The starting design was an antibody Fv modelled against ClpS, the ATP-dependent Clp protease adapter protein, from Myxococcota. All structures and outcomes described here were predicted computationally, and none was measured.

Target sequence: MANDPKRRSDDTDSDLATEQKRKVEKAKRWQVVFHNDNYTTKWFVVDVLVRFFHMDETSALSFMLVVHSTGRGVAGVYTKDVAETKAKLVQEHAREYGMPLRLTVEPDDD

Starting design: VH: QVQLVQSGAEVKKPGSSVKVSCKASGGIFRRQVIHWVRQAPGQGLEWMGGILGMGGLADYNQRFKGRVTITADESTSTAYMELSSLRSEDTAVYYCARSRERGFSPDGFHYWGQGTLVTVSS VL: DIVMTQTPLSLSVTPGQPASISCRSSQSLVNSNGITLLHWYLQKPGQSPQLLIYFLSKRASGVPDRFSGSGSGTDFTLKISRVEAEDVGVYYCMQILQEPYTFGQGTKLEIK

Predicted starting complex, target first:
């Protein structure tokens, strides 16, 4: 493993720990998750997936069906800032159109 | 400027089919839902279904189960409603309608076509 | 299906007087965001329907402020503060909370 604890030096260890934390934070991925509800139209979900998540029509339809059948679906995986921005913009768009569509941003930690 | 222009009136015999067109202008057709609403003479309004311009995703009022087919052609910005196995009670004015520019909002039908009279008689 | 019931079915009003039309739904029309999915249309003689009020109380473009909508989750009212000759026609309430979308049976407004 690249993080062998036998590497040494107080100042080097502090710099390495800082760099490791930055690498972990940089690599950390966050999921944008769609949640099923009884009121958001299927047409609206497909449009959002195509426009905001850049899915082709076939993928958007398939995803919408997954959300409907299982209750949730992961639309994409991003850095935290990007995931939060996408979720916010989509939910603001949904609210403007009277749709109760709910998105969450969840760690991709599996 | 949003306009919905429908095909002309039709006279049909029982048992036949009718296909009404609705050409949409103004906005981006593929991002719009075109709804179909009918009105029998002297009667109220009845929602029949709707279609998303892209991908052909359609929903139907189950009252018309198996008799209505709604389609869309992105290249001509035109939606179609086909009603088969016509009966005399299908005599009605058929309207297409949509919501505002973005098409998906449940904010009501802001734009209506002029209506297409379909008369079903022997 | 959500049943929409309008009262009265016919209304005759002297010009300049107020008018009120009621609509009742068989279940709440409020979604989980607290938005009421109730709309009103006017169909003038020989014309297509036109949207008057959407989301319970918002006036559509070009609709005069003498038209107002109000209500609760199942009980709704369209009010015209001063009826004018051009208000003649049939008024429909509509729900778009869930499919199939359904209309009230209509209220015909006439001038005395």
């Amino acid at each position: 493993m690249a993080n062998d604890p036998k590497r040494r030096s107080d100042d080097t260890d502090s710099d390495l720990a800082t760099e490791q934390k930055r690498k972990v934070e940089k690599a950390k991925r966050w999921q944008v998750v769609f949640h099923n509800d009884n009121y958001t139209t299927k047409w609206f979900v497909v449009d959002v997936l195509v426009r905001f998540f850049h899915m082709d029509e076939t993928s958007a339809l398939s995803f919408m069906l997954v959300v409907h059948s299982t209750g949730r679906g992961v639309a994409g995986v991003y850095t935290k800032d990007v995931a939060e921005t996408k979720a916010k913009l989509v939910q603001e768009h949904a609210r403007e159109y009277g749709m109760p569509l709910r998105l969450t941003v969840e760690p991709d930690d599996d | 400027q949003v306009q919905l222009v429908q095909s002309g009136a039709e006279v049909k015999k029982p048992g036949s089919s009718v296909k009404v067109s609705c050409k949409a202008s103004g906005g981006i057709f593929r991002r719009q839902v075109i709804h179909w609403v009918r009105q029998a003479p002297g009667q109220g309004l009845e929602w029949m279904g709707g279609i998303l311009g892209m991908g052909g995703l359609a929903d139907y009022n189950q009252r018309f189960k198996g008799r209505v087919t709604i389609t869309a052609d992105e290249s001509t910005s035109t939606a179609y409603m086909e009603l088969s196995s016509l009966r005399s009670e299908d005599t009605a004015v058929y309207y297409c309608a949509r919501s505002r520019e973005r098409g998906f909002s449940p904010d009501g039908f802001h734009y209506w076509g002029q209506g297409t009279l379909v008369t079903v008689s022997s | 299906d959500i049943v929409m019931t309008q009262t009265p079915l016919s209304l005759s009003v002297t010009p300049g007087q107020p008018a009120s039309i009621s609509c009742r739904s068989s279940q709440s029309l409020v979604n989980s965001n607290g938005i009421t999915l109730l709309h009103w249309y006017l169909q003038k003689p020989g014309q297509s329907p036109q949207l008057l009020i959407y989301f319970l109380s918002k006036r559509a473009s070009g609709v005069p402020d003498r038209f107002s909508g109000s209500g609760s989750g199942t009980d709704f009212t369209l009010k015209i503060s001063r009826v004018e000759a051009e208000d003649v026609g049939v008024y429909y309430c509509m729900q778009i909370l869930q499919e199939p979308y359904t209309f009230g049976q209509g209220t015909k407004l006439e001038i005395k």

Binder residues carry H: or L: for the heavy or light chain, and target residues have no prefix. Numbering is sequential along each chain.

The heavy chain surrounded W43, on a target helix, with H:V33, H:H35, H:L52, H:L57, H:D59 and H:F104. Salt bridges joined H:R30 to E57 and H:D59 to K42, while H:E74 sat near the like charge of E57. CDR-H3 met Y97 through H:R102, H:S105 and H:P106. The light chain covered neighbouring loops: L:N31 and L:N33 hydrogen-bonded to the backbones of G98 and M99 respectively, L:I35 rested on G98, and L:L97 lay against Y39. This design was the first reference, meaning the best so far, from which new designs were made and against which they were judged.

## Design 1

H:G55→R/H:R102→Y, in CDR-H2 and CDR-H3, gave a predicted loss. H:R102 had packed against Y97 and hydrogen-bonded to it, whereas H:G55 had no lasting target contact. No reliable pose emerged, so the cause could have been either the missing arginine or the replacement of a flexible glycine.

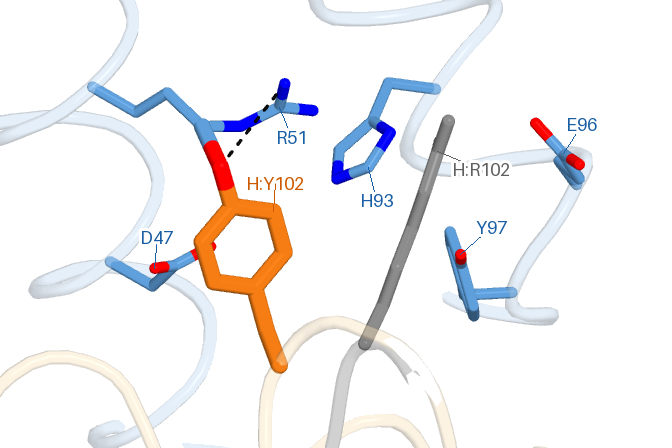
H:R102→Y is shown with D47, R51 and Y97, with the old side chain gray, the new one orange and target residues blue, as in all close-ups. Each close-up shows one of several predicted models, with close polar atoms joined by dashes; the discussion ignores those that don't recur across predictions.

## Design 2

With H:G50→S/H:L52→P/L:I35→L/L:Y101→R, the modelled interface deteriorated, and the binder could not be placed with confidence. H:L52 had covered W43 and V46, H:G50 and L:Y101 had grazed W43, and L:I35 had met G98. Proline may have distorted CDR-H2, or arginine may have suited the tryptophan's surroundings poorly.

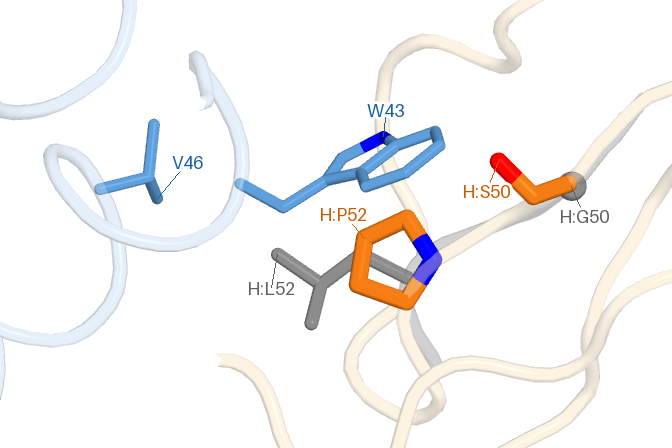
H:L52→P/H:G50→S is laid onto the reference pose beside W43 and V46.

## Design 3

H:M54→F/H:R102→Y left the prediction about level. The phenylalanine kept the contact with E57 and added V46, while the tyrosine lost arginine's hold on Y97. These effects may have cancelled. That H:R102→Y was tolerated here cast some suspicion on H:G55→R in design 1.

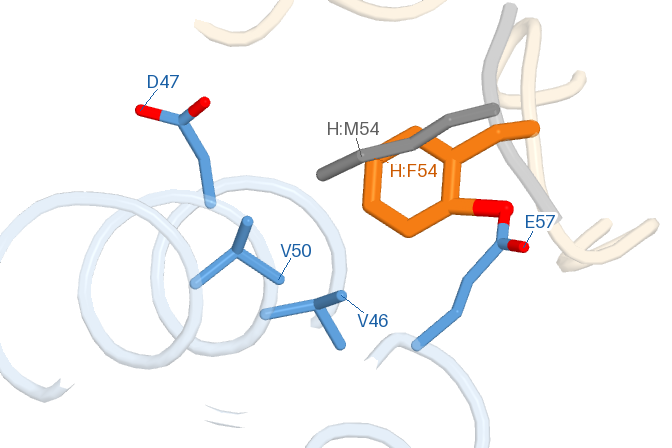
H:M54→F is shown with V46, V50 and E57.

## Design 4

H:M54→F/H:F104→Y made little predicted difference. H:F54 lay against E57 and L61. In CDR-H3, H:Y104 retained the packing on W43, F44 and D47 and added a hydrogen bond to D47, which perhaps only repaid the cost of taking its hydroxyl out of water.

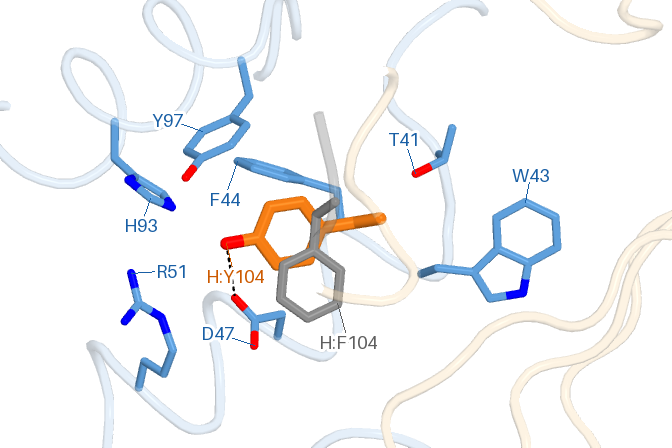
H:F104→Y appears among W43, F44, D47 and Y97.

## Design 5

H:L57→K/L:I35→M/L:F55→T/L:E99→A produced a predicted loss and an uncertain pose. H:L57, in CDR-H2, had nestled against K42, W43 and L61, so lysine would have brought a positive charge near K42. The light-chain substitutions also altered a contact with G98 and marginal ones with Y97 and W43, leaving the cause unresolved.

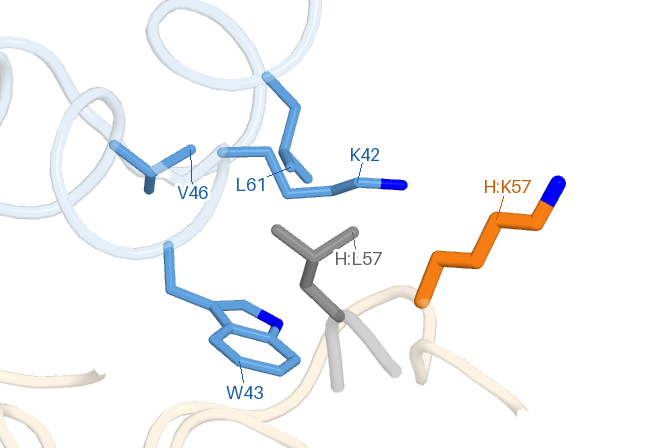
H:L57→K is overlaid on the reference pose near K42, W43 and L61.

## Design 6

After L:F55→M/L:Y101→I, the modelled interface deteriorated. L:F55 in CDR-L2 had only brushed Y97 and G98, as L:Y101 in CDR-L3 had brushed T41 and W43. Such faint contacts did not explain why no dependable pose remained, though the rings may have supported the binder's own loops.

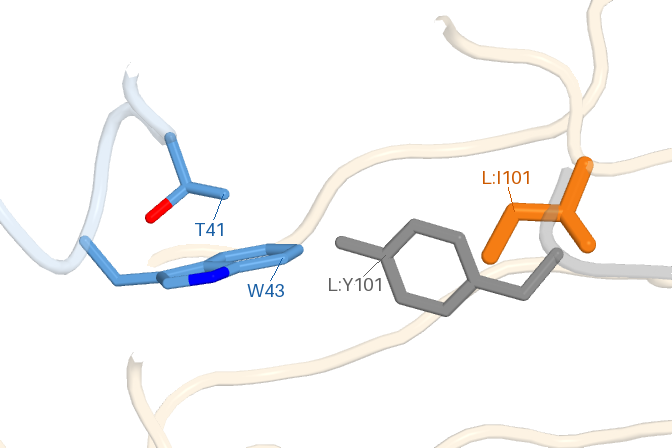
L:Y101→I is shown beside T41 and W43.

## Design 7

H:G50→N/H:R102→M/H:S105→W/L:E99→I came out as a predicted loss, without a trustworthy pose. Two substitutions bordered W43, and the two in CDR-H3 replaced residues touching Y97. Methionine could not donate arginine's hydrogen bond, and tryptophan may have been too large for the serine's place.

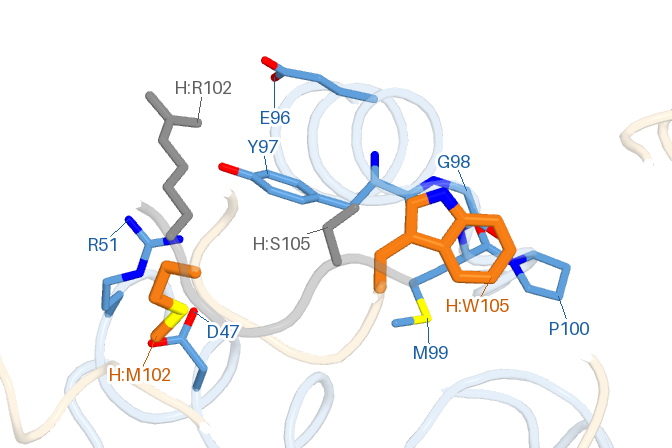
H:R102→M/H:S105→W is laid onto the reference pose near D47, Y97 and M99.

## Design 8

H:L57→A alone brought a predicted loss and left the pose unsettled. Leucine had made a backbone hydrogen bond to W43, which alanine could in principle keep. The likelier cost was therefore the side chain's packing against K42, W43 and L61.

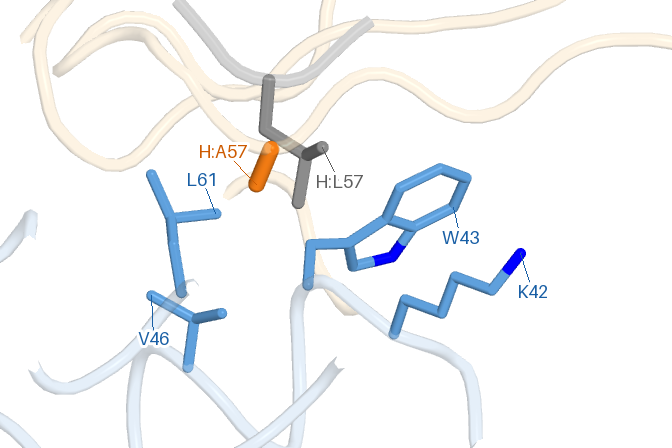
H:L57→A is shown with K42, W43, V46 and L61.

## Design 9

Under H:L57→R, the modelled interface deteriorated, again with no reliable placement. Arginine offered bulk, but ended in a positive charge where leucine had met K42, W43 and L61. Together with the alanine and lysine variants, this suggested that the site needed both volume and nonpolar character.

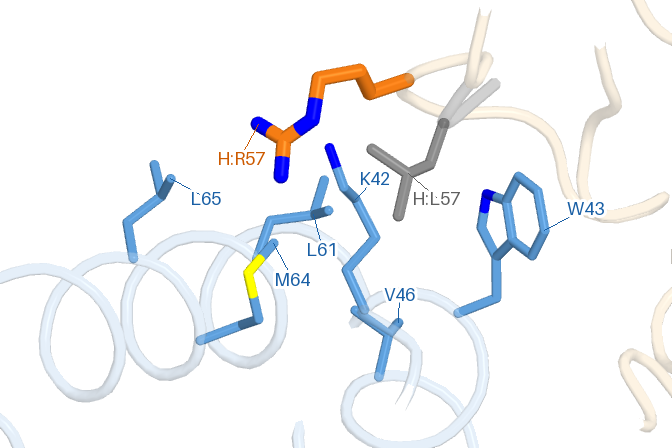
H:L57→R is overlaid on the reference pose among K42, W43, L61 and M64.

## Design 10

L:S32→T, in CDR-L1, left the modelled interface essentially unchanged. Serine and threonine both merely skimmed P100, so the extra methyl group apparently found little to cover. The starting design remained the reference.

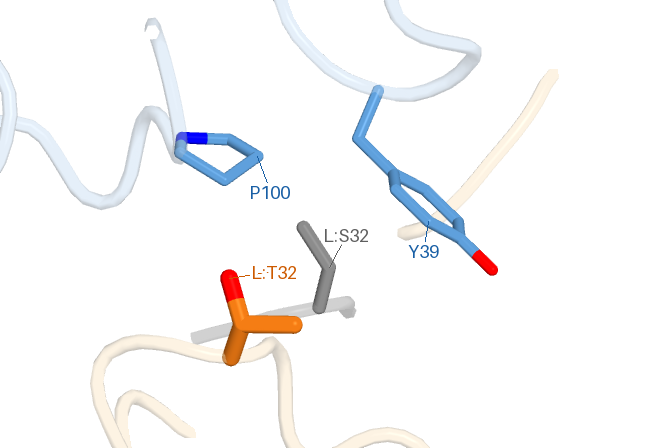
L:S32→T appears with Y39 and P100.

## Design 11

H:F104→I yielded a predicted gain and became the reference. Phenylalanine had contacted W43, F44 and D47, whereas isoleucine contacted F44, D47 and Y97. The smaller, branched side chain may have fitted between these helical residues better than either phenylalanine or tyrosine.

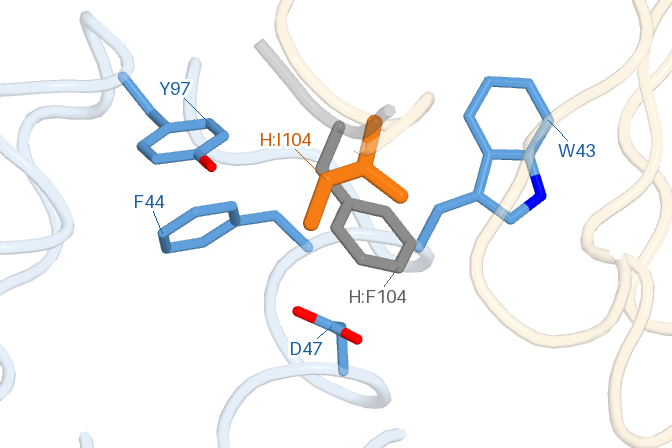
H:F104→I is shown among W43, F44, D47 and Y97.

## Design 12

H:R31→N/H:R102→L/H:S105→R/L:L97→M caused a large predicted loss, and no credible pose was found. In CDR-H1, replacing H:R31 removed a like charge near R51, but also a side chain that had packed there. H:R102 had only grazed Y97 in this reference, and L:L97 had rested on Y39. Arginine in place of H:S105 may have crowded Y97, although that substitution was never tested alone.

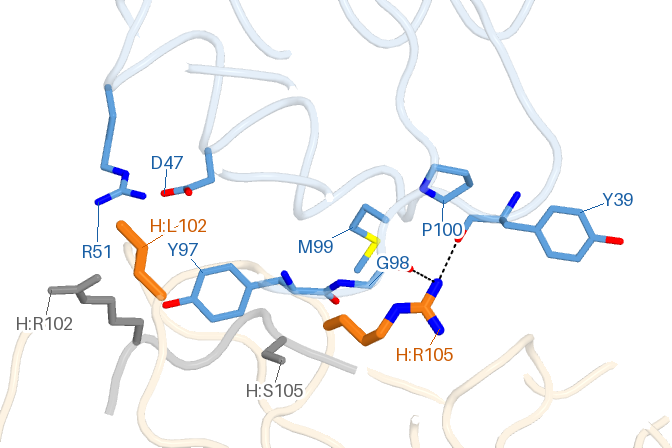
H:S105→R/H:R102→L is shown with D47, R51 and Y97.

## Design 13

With H:P106→L/L:I35→K/L:L37→I/L:L97→M, the modelled interface improved greatly, and all four substitutions were carried forward. H:L106 kept proline's contact with M99 and formed a backbone-to-backbone hydrogen bond with Y97. Unlike proline, leucine has a backbone NH to donate, which plausibly allowed this bond.

L:K35 only skimmed R95, E96 and G98, where isoleucine had packed on G98. Meanwhile L:I37 came just within reach of G98, and L:F55 settled against it. L:M97 preserved the Y39 contact, and H:M54 lost one with V50. No single substitution could be credited.

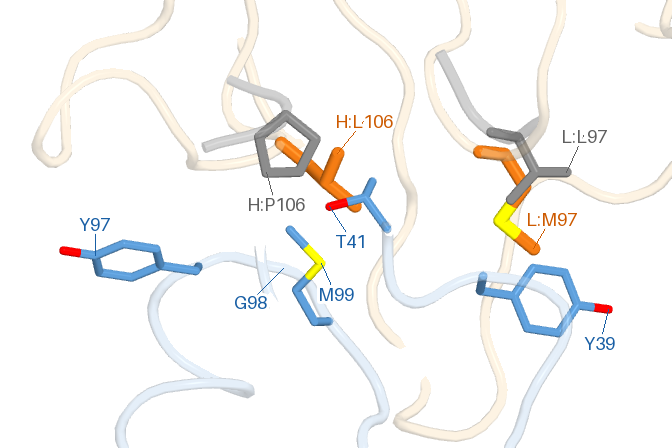
H:P106→L/L:L97→M appears with Y39, Y97, G98 and M99.

## Design 14

L:K58→N/L:Y101→W gave a predicted gain, and both entered the reference. Position L:58 had no stable target contact before or after, while the broader ring of L:W101 packed against W43, which tyrosine had scarcely reached. Elsewhere, H:E101 gained a hydrogen bond to Y97 and H:R102 a salt bridge to D47, and the like-charge pairings of H:R31 with R51 and H:E74 with E57 disappeared. Fuller burial of W43 was a plausible explanation, but the two substitutions were not separated.

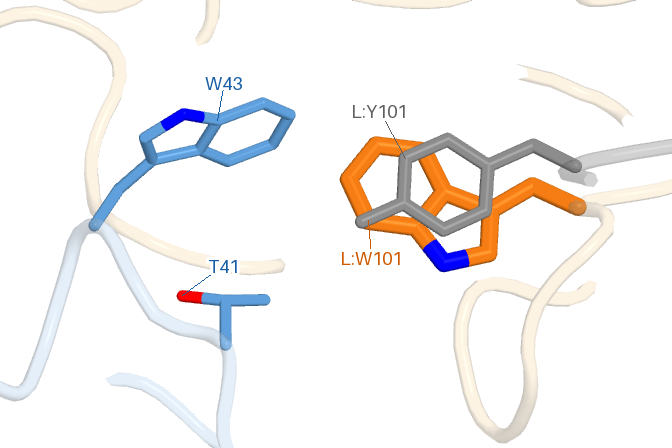
L:Y101→W is shown beside T41 and W43.

## Design 15

H:R30→V/H:L52→I/L:S32→T/L:F55→W made the modelled interface deteriorate sharply. Valine gave up the salt bridge to E57, and H:I52 kept W43 but lost V46. L:W55 lay on Y97 instead of G98, while L:T32 stayed marginal at P100. H:I104 lost its packing on Y97, H:L106 its backbone bond to Y97, and H:R102 its contact with R51. The larger ring may have displaced CDR-H3, compounding the heavy-chain changes.

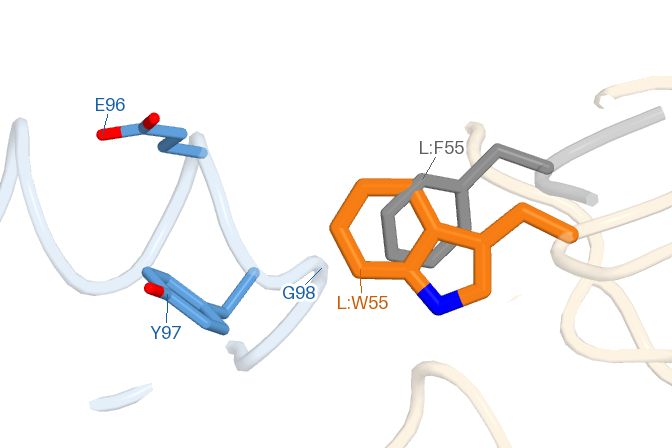
L:F55→W appears with E96, Y97 and G98.

## Design 16

H:D59→G/H:S105→D/H:L106→W/L:K35→I resulted in a large predicted loss, with the binder's position uncertain. Glycine removed a side chain that had lain against W43, while L:I35 restored the starting residue near G98. A new charge at H:105 and a bulky ring at H:106 may have disrupted the close fit along Y97, G98 and M99.

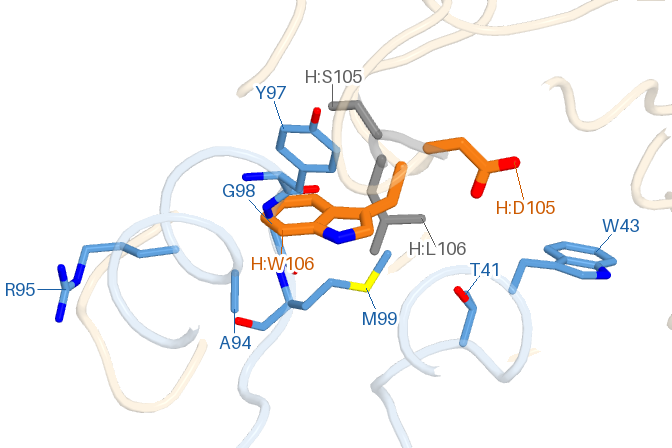
H:L106→W/H:S105→D is laid onto the reference pose near Y97, G98 and M99.

## The resulting design

Design 14 was the best overall, a large predicted gain over the start with a confidently modelled interface. It carried H:F104→I/H:P106→L/L:I35→K/L:L37→I/L:K58→N/L:L97→M/L:Y101→W.

Final sequence: VH: QVQLVQSGAEVKKPGSSVKVSCKASGGIFRRQVIHWVRQAPGQGLEWMGGILGMGGLADYNQRFKGRVTITADESTSTAYMELSSLRSEDTAVYYCARSRERGISLDGFHYWGQGTLVTVSS VL: DIVMTQTPLSLSVTPGQPASISCRSSQSLVNSNGKTILHWYLQKPGQSPQLLIYFLSNRASGVPDRFSGSGSGTDFTLKISRVEAEDVGVYYCMQIMQEPWTFGQGTKLEIK

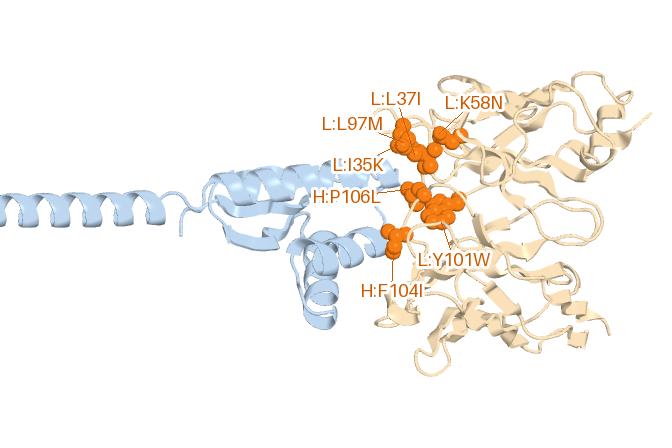
The whole final complex is shown with the target pale blue, the binder pale orange and side chains that differ from the start as orange spheres.

The predictions favored a largely nonpolar enclosure around W43 and its neighbours. Single substitutions gave the firmest evidence, supporting leucine at H:57 and isoleucine over phenylalanine at H:104. H:V33, H:H35, H:L52 and a large aromatic at L:101 also lined the enclosure.

Along Y97 to M99, they favored close approach to the target backbone, with a small H:S105, leucine at H:106, hydrogen-bonding asparagines at L:31 and L:33, and L:F55 against G98. Arginines at H:30 and H:102 paired with E57 and D47, and a nonpolar residue at L:97 covered Y39. These preferences were less certain, resting on combined substitutions or on contacts alone.

The predictions argued against alanine or a positive charge at H:57. More tentatively, they disfavored bulky or charged residues at H:105, non-aromatic residues at L:101, and replacing H:R30, H:L52 or L:F55.